# Minibinder trials against a Campylobacter concisus NlpC/P60 family protein

Target, an NlpC/P60 family protein from Campylobacter concisus: QMTGEIIDEDNDREDKKFGSFFKKYLNTRAGGDCSGFVSIVNAKYQNMYFDEKTINRYYDNGGRKSKAIYNFYESKNLITHKNPKIGDLVFFSNTLGKGVQKNKDKKNITHVGIVTAVLGDETVKFIHNSGGKIIHSYMNLKQKNVHLKGNQEINSYLVRCSNSSCLAANRFAGYGKAK

Starting minibinder, 70 residues: SPFDETEAEFMRGMEQVKGVATAEDRQTLAQIFLRMLRVVALGEASSPPMQAERSEFQRRVAAIDARRRQ

Backbone model:
């Protein structure tokens, strides 16, 4: 088996998981919002994801920092839609506000998190500030309309609504490759 | 844990190069740190790939710190 592949979450132990690296942030308000959380991690680990001065040049007029980070990654050809690695950023569109029942504008980036695991059924686990609280959530692009498979959450809701269009896989806008 | 040990090594390296490292130096070291975390996540903290990343990290830290004496 090739070295460097993402560990199958089904075989992971808690003390070996990348998610445990972020354990101290779970259930806190770290960063205040989604891009704020990524920003404090970025600052703590010496601009692991981006340089703050550089990001200032990537804001849309009146835009959000999550979109500015996305624009930066896009400008460097670092946006991908397949084969995430632990530590990569994950971006979502249209996750804020009433009326976003169907995600038509994939360029409207409103949310960002950090990939912490890729599971055996291709479910991607990510850590993010969701509504002011740091939690893990899940996304499965192969089963985009499925919230629960048996007792396992495979797509979390990222938008307050009761249908599958609000599931993470239906809001997915790309991964940002962390170098 | 191996994650805690890797973080401690990174922080010690950052302290060692404090005052000398450029922004580019610090980002390069942080990228090596992320690669080490990925190797640990694969359960390979004692592997040759991990040894290679740790060696490269320490080599760069030493080289940066040596500039202090220029």
């Amino acid at each position: 088996q090739m070295t460097g592949e993402i560990i199958d979450e089904d075989n992971d132990r808690e003390d070996k998981k990348f998610g445990s690296f972020f354990k101290k942030y779970l259930n806190t308000r770290a960063g205040g919002d989604c891009s704020g959380f990524v920003s404090i991690v970025n600052a703590k680990y010496q601009n692991m994801y981006f340089d703050e001065k550089t990001i200032n040049r990537y804001y849309d007029n009146g835009g959000r920092k999550s979109k500015a980070i996305y624009n930066f990654y896009e400008s460097k050809n670092l946006i991908t839609h397949k084969n995430p690695k632990i530590g990569d950023l994950v971006f979502f569109s249209n996750t804020l506000g009433k009326g976003v029942q169907k995600n038509k504008d994939k360029k409207n980036i409103t949310h960002v998190g950090i990939v912490t695991a890729v599971l055996g059924d291709e479910t991607v686990k990510f850590i993010h500030n969701s509504g002011g609280k740091i939690i893990h959530s899940y996304m499965n692009l192969k089963q985009k309309n499925v919230h629960l498979k048996g007792n396992q959450e495979i797509n979390s809701y990222l938008v307050r609504c009761s249908n599958s269009s609000c599931l993470a896989a239906n809001r997915f806008a790309g991964y940002g490759k962390a170098k | 844990s191996p994650f805690d040990e890797t973080e401690a090594e990174f922080m010690r390296g950052m302290e060692q190069v404090k005052g000398v490292a450029t922004a580019e130096d610090r980002q390069t070291l942080a990228q090596i740190f992320l690669r080490m975390l990925r190797v640990v996540a694969l359960g390979e903290a004692s592997s040759p790939p991990m040894q290679a990343e740790r060696s490269e990290f320490q080599r760069r830290v030493a080289a940066i710190d040596a500039r202090r004496r220029q």

All structures and binding outcomes below came from computation, and none was measured.

## Helix 2 and the ends of the contact surface

Trial 1 changed the binder's leucine 42 to glutamate. Leu42, in helix 2, had no stable contact with the target. Scored against the starting design, the first baseline, the variant's predicted binding was judged about equivalent. Glu42 found no partner either, which probably explained why a new charge mattered so little. The baseline stayed.

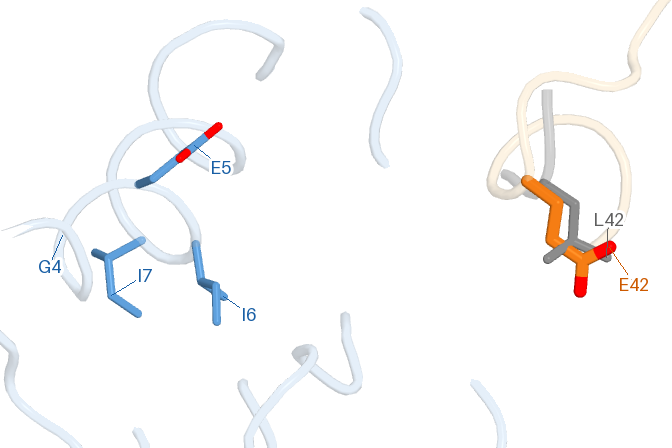
Leucine 42 to glutamate near the target's Gly4, Glu5, Ile6 and Ile7, with the old side chain gray, the new one orange and target residues blue. Each close-up shows one of several predicted models, with close polar atoms joined by dashes; the description keeps to bonds found in a majority of the models.

Trial 2 changed phenylalanine 3 to tyrosine, arginine 26 to leucine and arginine 38 to methionine. Phe3 had rested against the target's Lys16, Lys17, Phe18 and Phe21, and Arg26 against its Gln46. Arg38 had touched the target's Lys85, hydrogen-bonded to its Ile86 backbone and formed a salt bridge with its Asp88. Together the replacements produced far weaker predicted binding and were dropped. The variant could not be placed reliably on the target. Methionine could not reproduce arginine's polar bonds, a plausible cause, though no replacement was isolated.

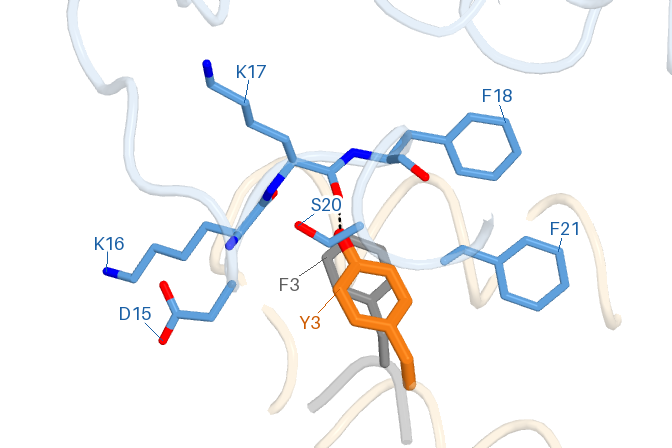
Phenylalanine 3 to tyrosine beside the target's Lys16, Lys17, Phe18 and Phe21.

## Helix 1 and the target's aromatic residues

Trial 3 changed methionine 14 to isoleucine. Met14, in helix 1, had leaned on the target's Gln46. Scoring suggested better binding, and the variant became the baseline. Ile14 touched the same glutamine, so the contacts did not explain the gain. A stiffer, branched side chain may have given up less freedom on binding.

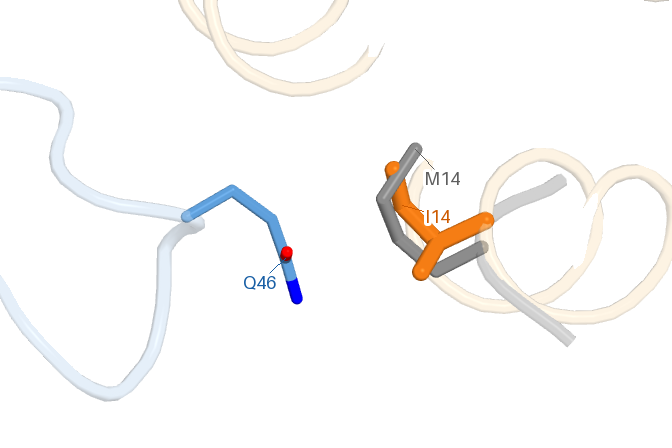
Methionine 14 to isoleucine beside the target's Gln46.

Trial 4 changed phenylalanine 3 to tyrosine, phenylalanine 10 to tryptophan and isoleucine 14 to threonine. On the target, Phe3 had touched Lys17, Phe18 and Phe21, Phe10 had touched Tyr45 and Gln46, and Ile14 had met Gln46. The variant's predicted affinity came out behind the baseline, which was retained. All three positions kept their partners, and Tyr3 added hydrogen bonds to the target backbone at Lys17 and Phe18. However, the binder's Glu7 lost its salt bridge to the target's Lys44, and the binder's Met11 left that lysine and the adjacent Tyr45. The combination may have nudged helix 1 out of position.

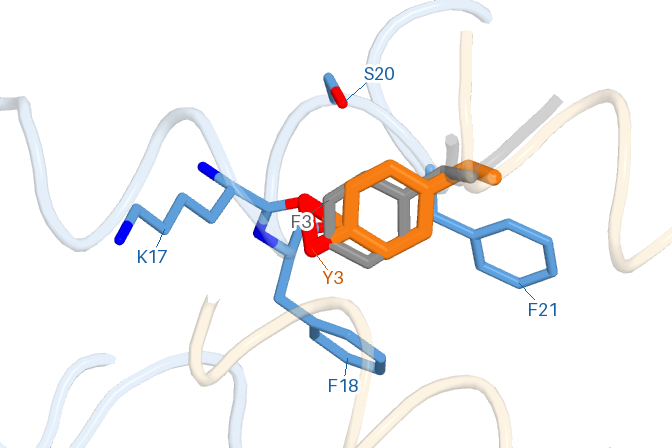
Phenylalanine 3 to tyrosine with the target's Lys17, Phe18, Ser20 and Phe21.

Trial 5 changed phenylalanine 3 to proline, isoleucine 14 to threonine and alanine 41 to tyrosine. Phe3 and Ile14 had the contacts just described, and Ala41, in helix 2, sat against the target's Phe18. The set was predicted to be highly detrimental to binding and was not kept. Pro3 made no lasting contact, while Thr14 stayed on the target's Gln46 and Tyr41 spread across its Lys17, Phe18, Phe21 and Ile86. The binder's Ala30 gained contact with that glutamine, but its Glu7 again lost the salt bridge. A ring supplied from helix 2 apparently could not offset these disruptions in helix 1.

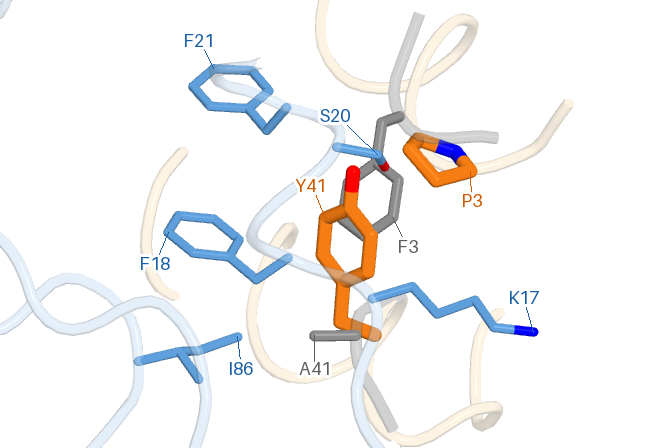
Alanine 41 to tyrosine and phenylalanine 3 to proline, with the target's Lys17, Phe18, Phe21 and Ile86.

## Around the target's Lys44 and Tyr45

Trial 6 changed glutamate 7 to lysine, glutamine 27 to arginine and alanine 41 to glutamine. Besides pairing with the target's Lys44, Glu7 had touched its Phe21 and Tyr45 and hydrogen-bonded to the tyrosine. Gln27 had bonded to the target's Asn47 backbone, and Ala41 had touched its Phe18. Predicted binding was judged far worse, and the baseline stood. Arg27 kept the backbone bond, and Gln41 bonded to the target's Phe18 backbone and touched its Ile86. Lys7 retained only the target's Phe21, and the binder's Phe10 and Met11 lost contacts too. Putting a positive charge near the target's Lys44 was a likely contributor.

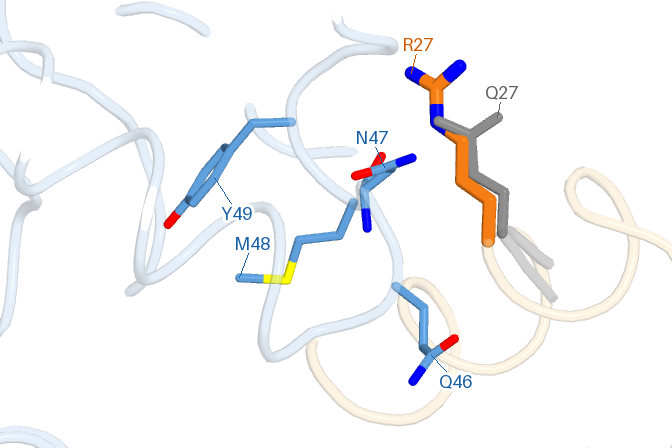
Glutamine 27 to arginine with the target's Gln46, Asn47, Met48 and Tyr49.

Trial 7 changed glutamate 7 to tryptophan, leucine 34 to phenylalanine and arginine 38 to valine. Glu7 had held the target's Phe21, Lys44 and Tyr45, and Leu34 had touched its Met48 and Ala178. Arg38 had reached the target's Lys85 and Asp88 and the backbone of its Ile86 and Ala178. The modelled result was much weaker binding, so nothing carried forward. No dependable bound arrangement emerged. Removing a charged anchor from each contacting helix may have been too much, although the cost could not be divided among the replacements.

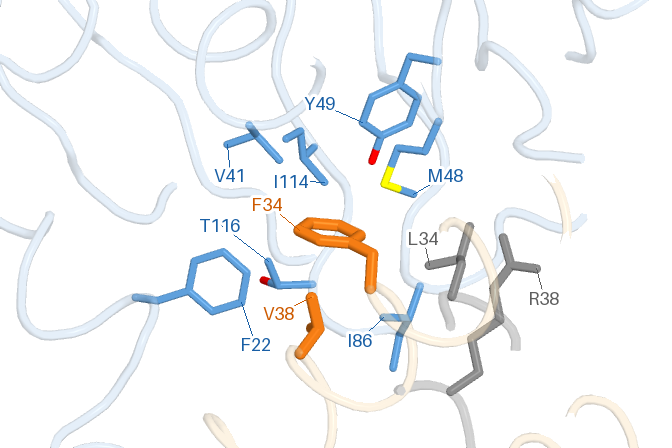
Leucine 34 to phenylalanine and arginine 38 to valine, with target residues including Met48, Tyr49 and Ile86.

Trial 8 changed only glutamate 7 to leucine, at the position bonded to the target's Lys44 and Tyr45. Scoring suggested poorer binding, and Glu7 was retained. Leu7 merely grazed the target's Tyr45. The binder's Phe3 also lost the target's Phe21, and the binder's Met11 lost the target's Lys44 and Tyr45. This isolated replacement implied that the carboxylate, able to pair with a lysine and accept a hydrogen bond from a tyrosine, helped seat its neighbours as well.

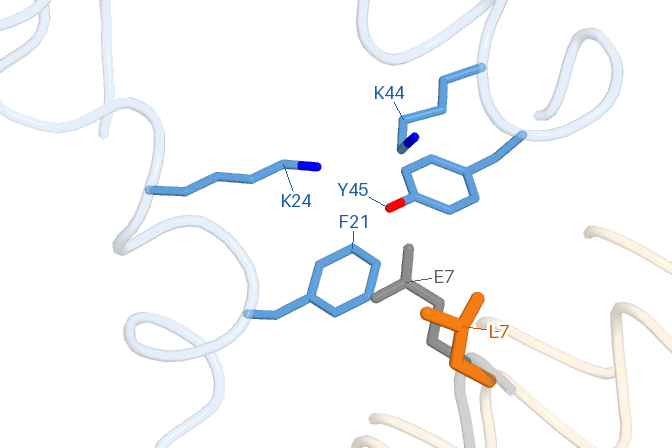
Glutamate 7 to leucine among the target's Phe21, Lys24, Lys44 and Tyr45.

## Helix 2 near the target's Phe18 and Phe21

Trial 9 revisited leucine 42 to glutamate, now with Ile14 in the binder. Leu42 still had no regular target partner. Predicted affinity came out about even with the baseline, which stayed. Glu42 again made no stable contact, consistent with a position outside the interface in this design.

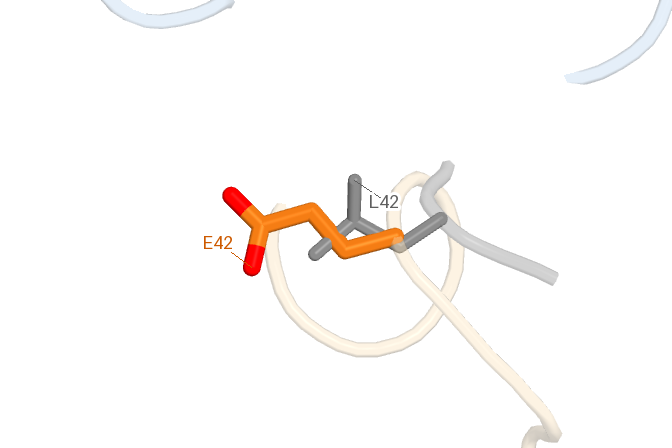
Leucine 42 to glutamate, with no target residue near enough to draw.

Trial 10 changed phenylalanine 3 to leucine, glutamine 27 to serine and leucine 37 to valine. On the target, Phe3 had covered Lys17, Phe18 and Phe21, Gln27 had bonded to the Asn47 backbone, and Leu37 had touched Phe18 and Phe21. The combination was predicted to harm binding greatly and was discarded. Val37 kept both partners, but Leu3 lost the target's Phe18, Ser27 made no lasting contact, and the binder's Leu34 left the target's Met48. Shrinking three side chains at once probably loosened the fit.

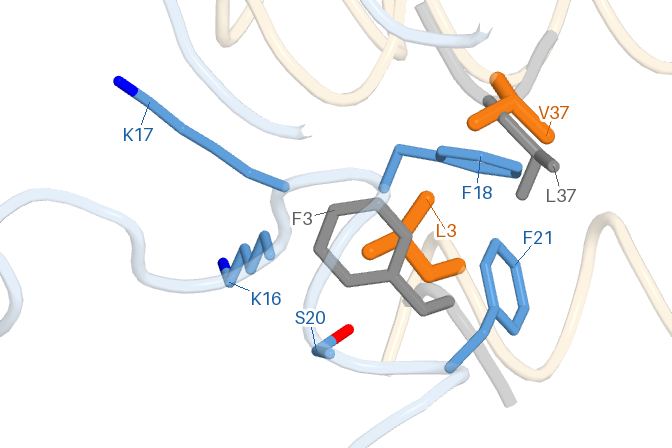
Phenylalanine 3 to leucine and leucine 37 to valine, with the target's Lys17, Phe18 and Phe21.

Trial 11 changed leucine 37 to methionine, at the position lying against the target's Phe18 and Phe21. Computed binding was judged roughly equivalent, and the baseline kept its leucine. Met37 touched both rings, suggesting that a nonpolar side chain of similar volume could do the same job.

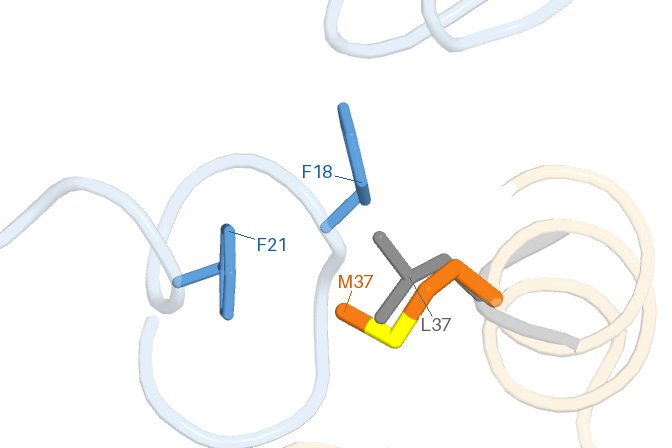
Leucine 37 to methionine against the target's Phe18 and Phe21.

## The margins of the interface

Trial 12 changed proline 2 to leucine, valine 39 to asparagine and serine 55 to alanine. These lay in helices 1, 2 and 3 respectively, and none had a persistent target contact. The replacements produced tighter predicted binding, and all three entered the baseline. The new residues did not engage the target either. Elsewhere, the binder's Leu42 gained the target's Ile86, the binder's Leu34 lost the target's Ala178, and the binder's Arg38 no longer held its charge close to the target's Lys85. Eased repulsion or steadier helices, which alanine favors over serine, might have helped, but no single replacement could be credited.

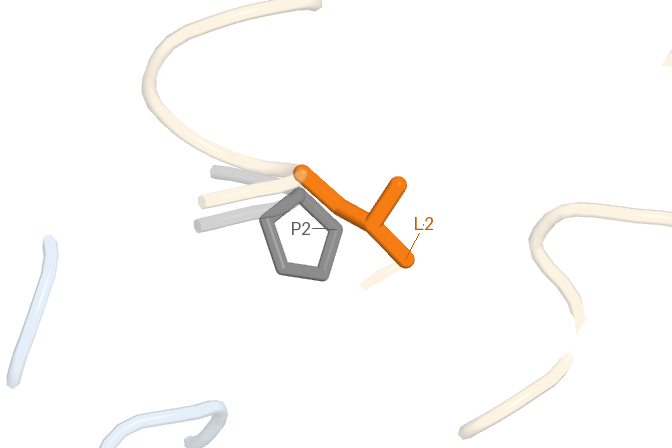
Proline 2 to leucine, with no target residue within drawing range.

Trial 13 changed aspartate 25 to glutamate. Asp25, in helix 2, had no consistent target contact. Scoring suggested essentially unchanged binding, and the baseline remained. Glu25 kept the charge and also found no partner, so the extra length probably had little to act on.

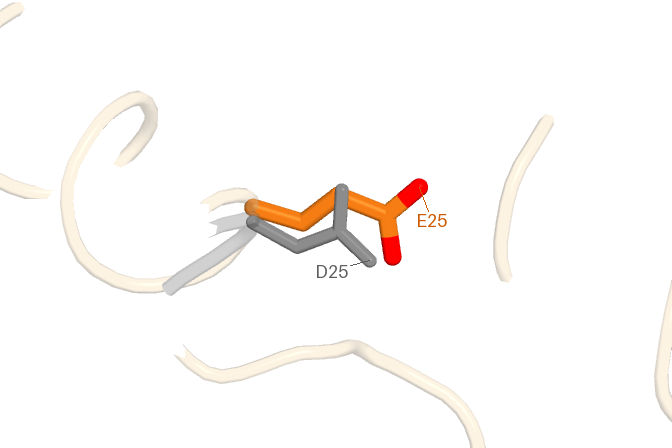
Aspartate 25 to glutamate, with no target residue close enough to show.

## Around the target's Gln46 and Met48

Trial 14 changed arginine 26 to alanine, leucine 34 to phenylalanine and alanine 41 to asparagine. On the target, Arg26 had hydrogen-bonded to Gln46, Leu34 had touched Met48, and Ala41 had touched Phe18 and Ile86. Predicted affinity fell behind the baseline, and the variant was set aside. Ala26 still touched the target's Gln46 but could not bond to it. Phe34 added the target's Phe18, Tyr45 and Gly87, and Asn41 bonded to its Phe18 backbone. Meanwhile the binder's Phe10, Ala30 and Leu42 lost contacts, so the larger side chains may have gained ground at their neighbours' expense.

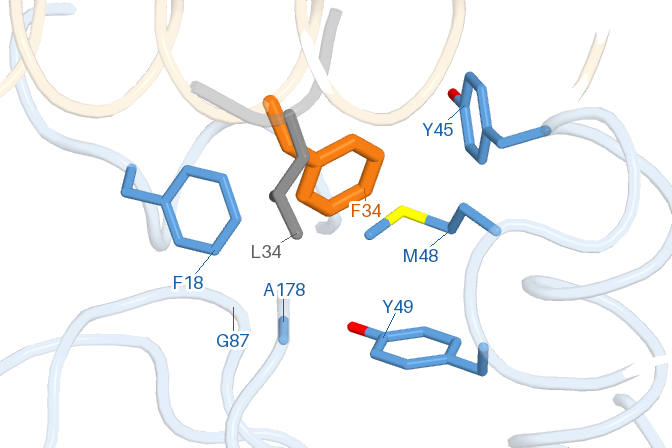
Leucine 34 to phenylalanine among the target's Phe18, Tyr45, Met48 and Gly87.

Trial 15 changed alanine 30 to leucine, leucine 34 to lysine and alanine 41 to leucine. Ala30 had sat against the target's Gln46 and Met48, Leu34 against its Met48, and Ala41 against its Phe18 and Ile86. The set was predicted to be severely detrimental and was dropped. The complex was too uncertain to assign contacts. Crowding at the alanine sites, or a charge buried against the target's methionine, could have been responsible.

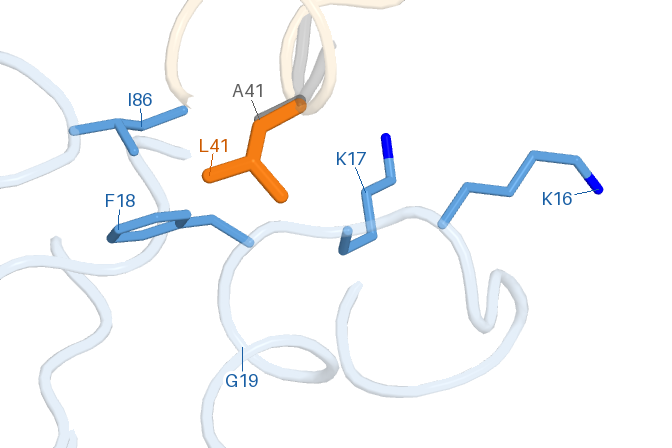
Alanine 41 to leucine, overlaid on the earlier design's pose, near the target's Lys17, Phe18 and Ile86.

Trial 16 changed phenylalanine 10 to leucine, isoleucine 14 to leucine and arginine 26 to proline. All three had touched the target's Gln46, Arg26 with a hydrogen bond, and Phe10 had also met its Tyr45. Modelled binding was judged worse, and the baseline held. Leu10 only brushed the tyrosine, while Leu14 and Pro26 stayed on the glutamine without bonding to it. The binder's Gln31 gained contact with the target's Met48, but the binder's Met11 and Ala30 lost contacts. The missing ring, the lost hydrogen bond and a proline within a helix were all possible causes.

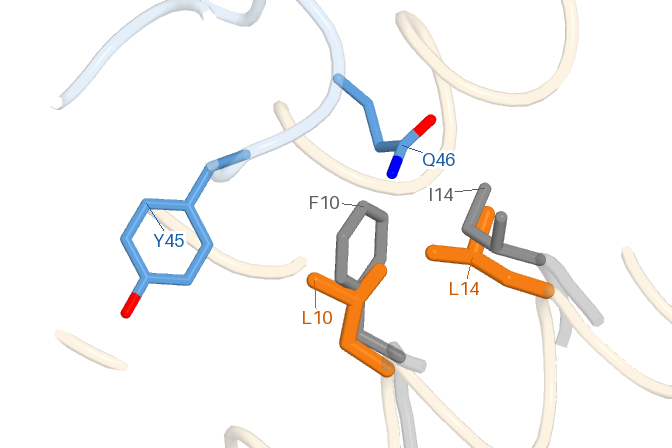
Phenylalanine 10 to leucine and isoleucine 14 to leucine beside the target's Tyr45 and Gln46.

## The whole interface

The best design came from trial 12: SLFDETEAEFMRGIEQVKGVATAEDRQTLAQIFLRMLRNVALGEASSPPMQAERAEFQRRVAAIDARRRQ

It carried methionine 14 to isoleucine, proline 2 to leucine, valine 39 to asparagine and serine 55 to alanine. Its predicted binding was far better than the starting design's, with a confidently modelled interface.

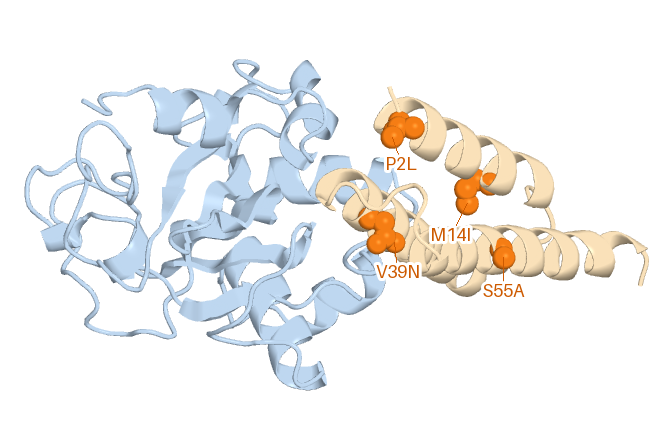
The final complex, with the target pale blue, the binder pale orange and side chains differing from the start as orange spheres.

The predictions favored nonpolar packing on the target's Phe18, Phe21, Tyr45 and Met48, supplied by the binder's Phe3, Phe10, Met11, Phe33, Leu34 and Leu37, with methionine tolerated at 37. Single replacements supported two preferences most clearly: glutamate over leucine at binder position 7, facing the target's Lys44 and Tyr45, and isoleucine over methionine at 14, facing its Gln46.

Less directly, since the evidence came from combined replacements, they favored small residues at binder positions 30 and 41 and long hydrogen-bond donors at 26, 27 and 38. Those donors reached the target's Gln46, Asn47 backbone and Ile86 backbone respectively, although the binder's Arg38 no longer showed its salt bridge in the final design. The predictions argued against removing the negative charge at position 7, stripping out Arg38 or shrinking several contact residues together. Larger side chains that added contacts also brought no predicted gain in variants where neighbouring contacts were lost.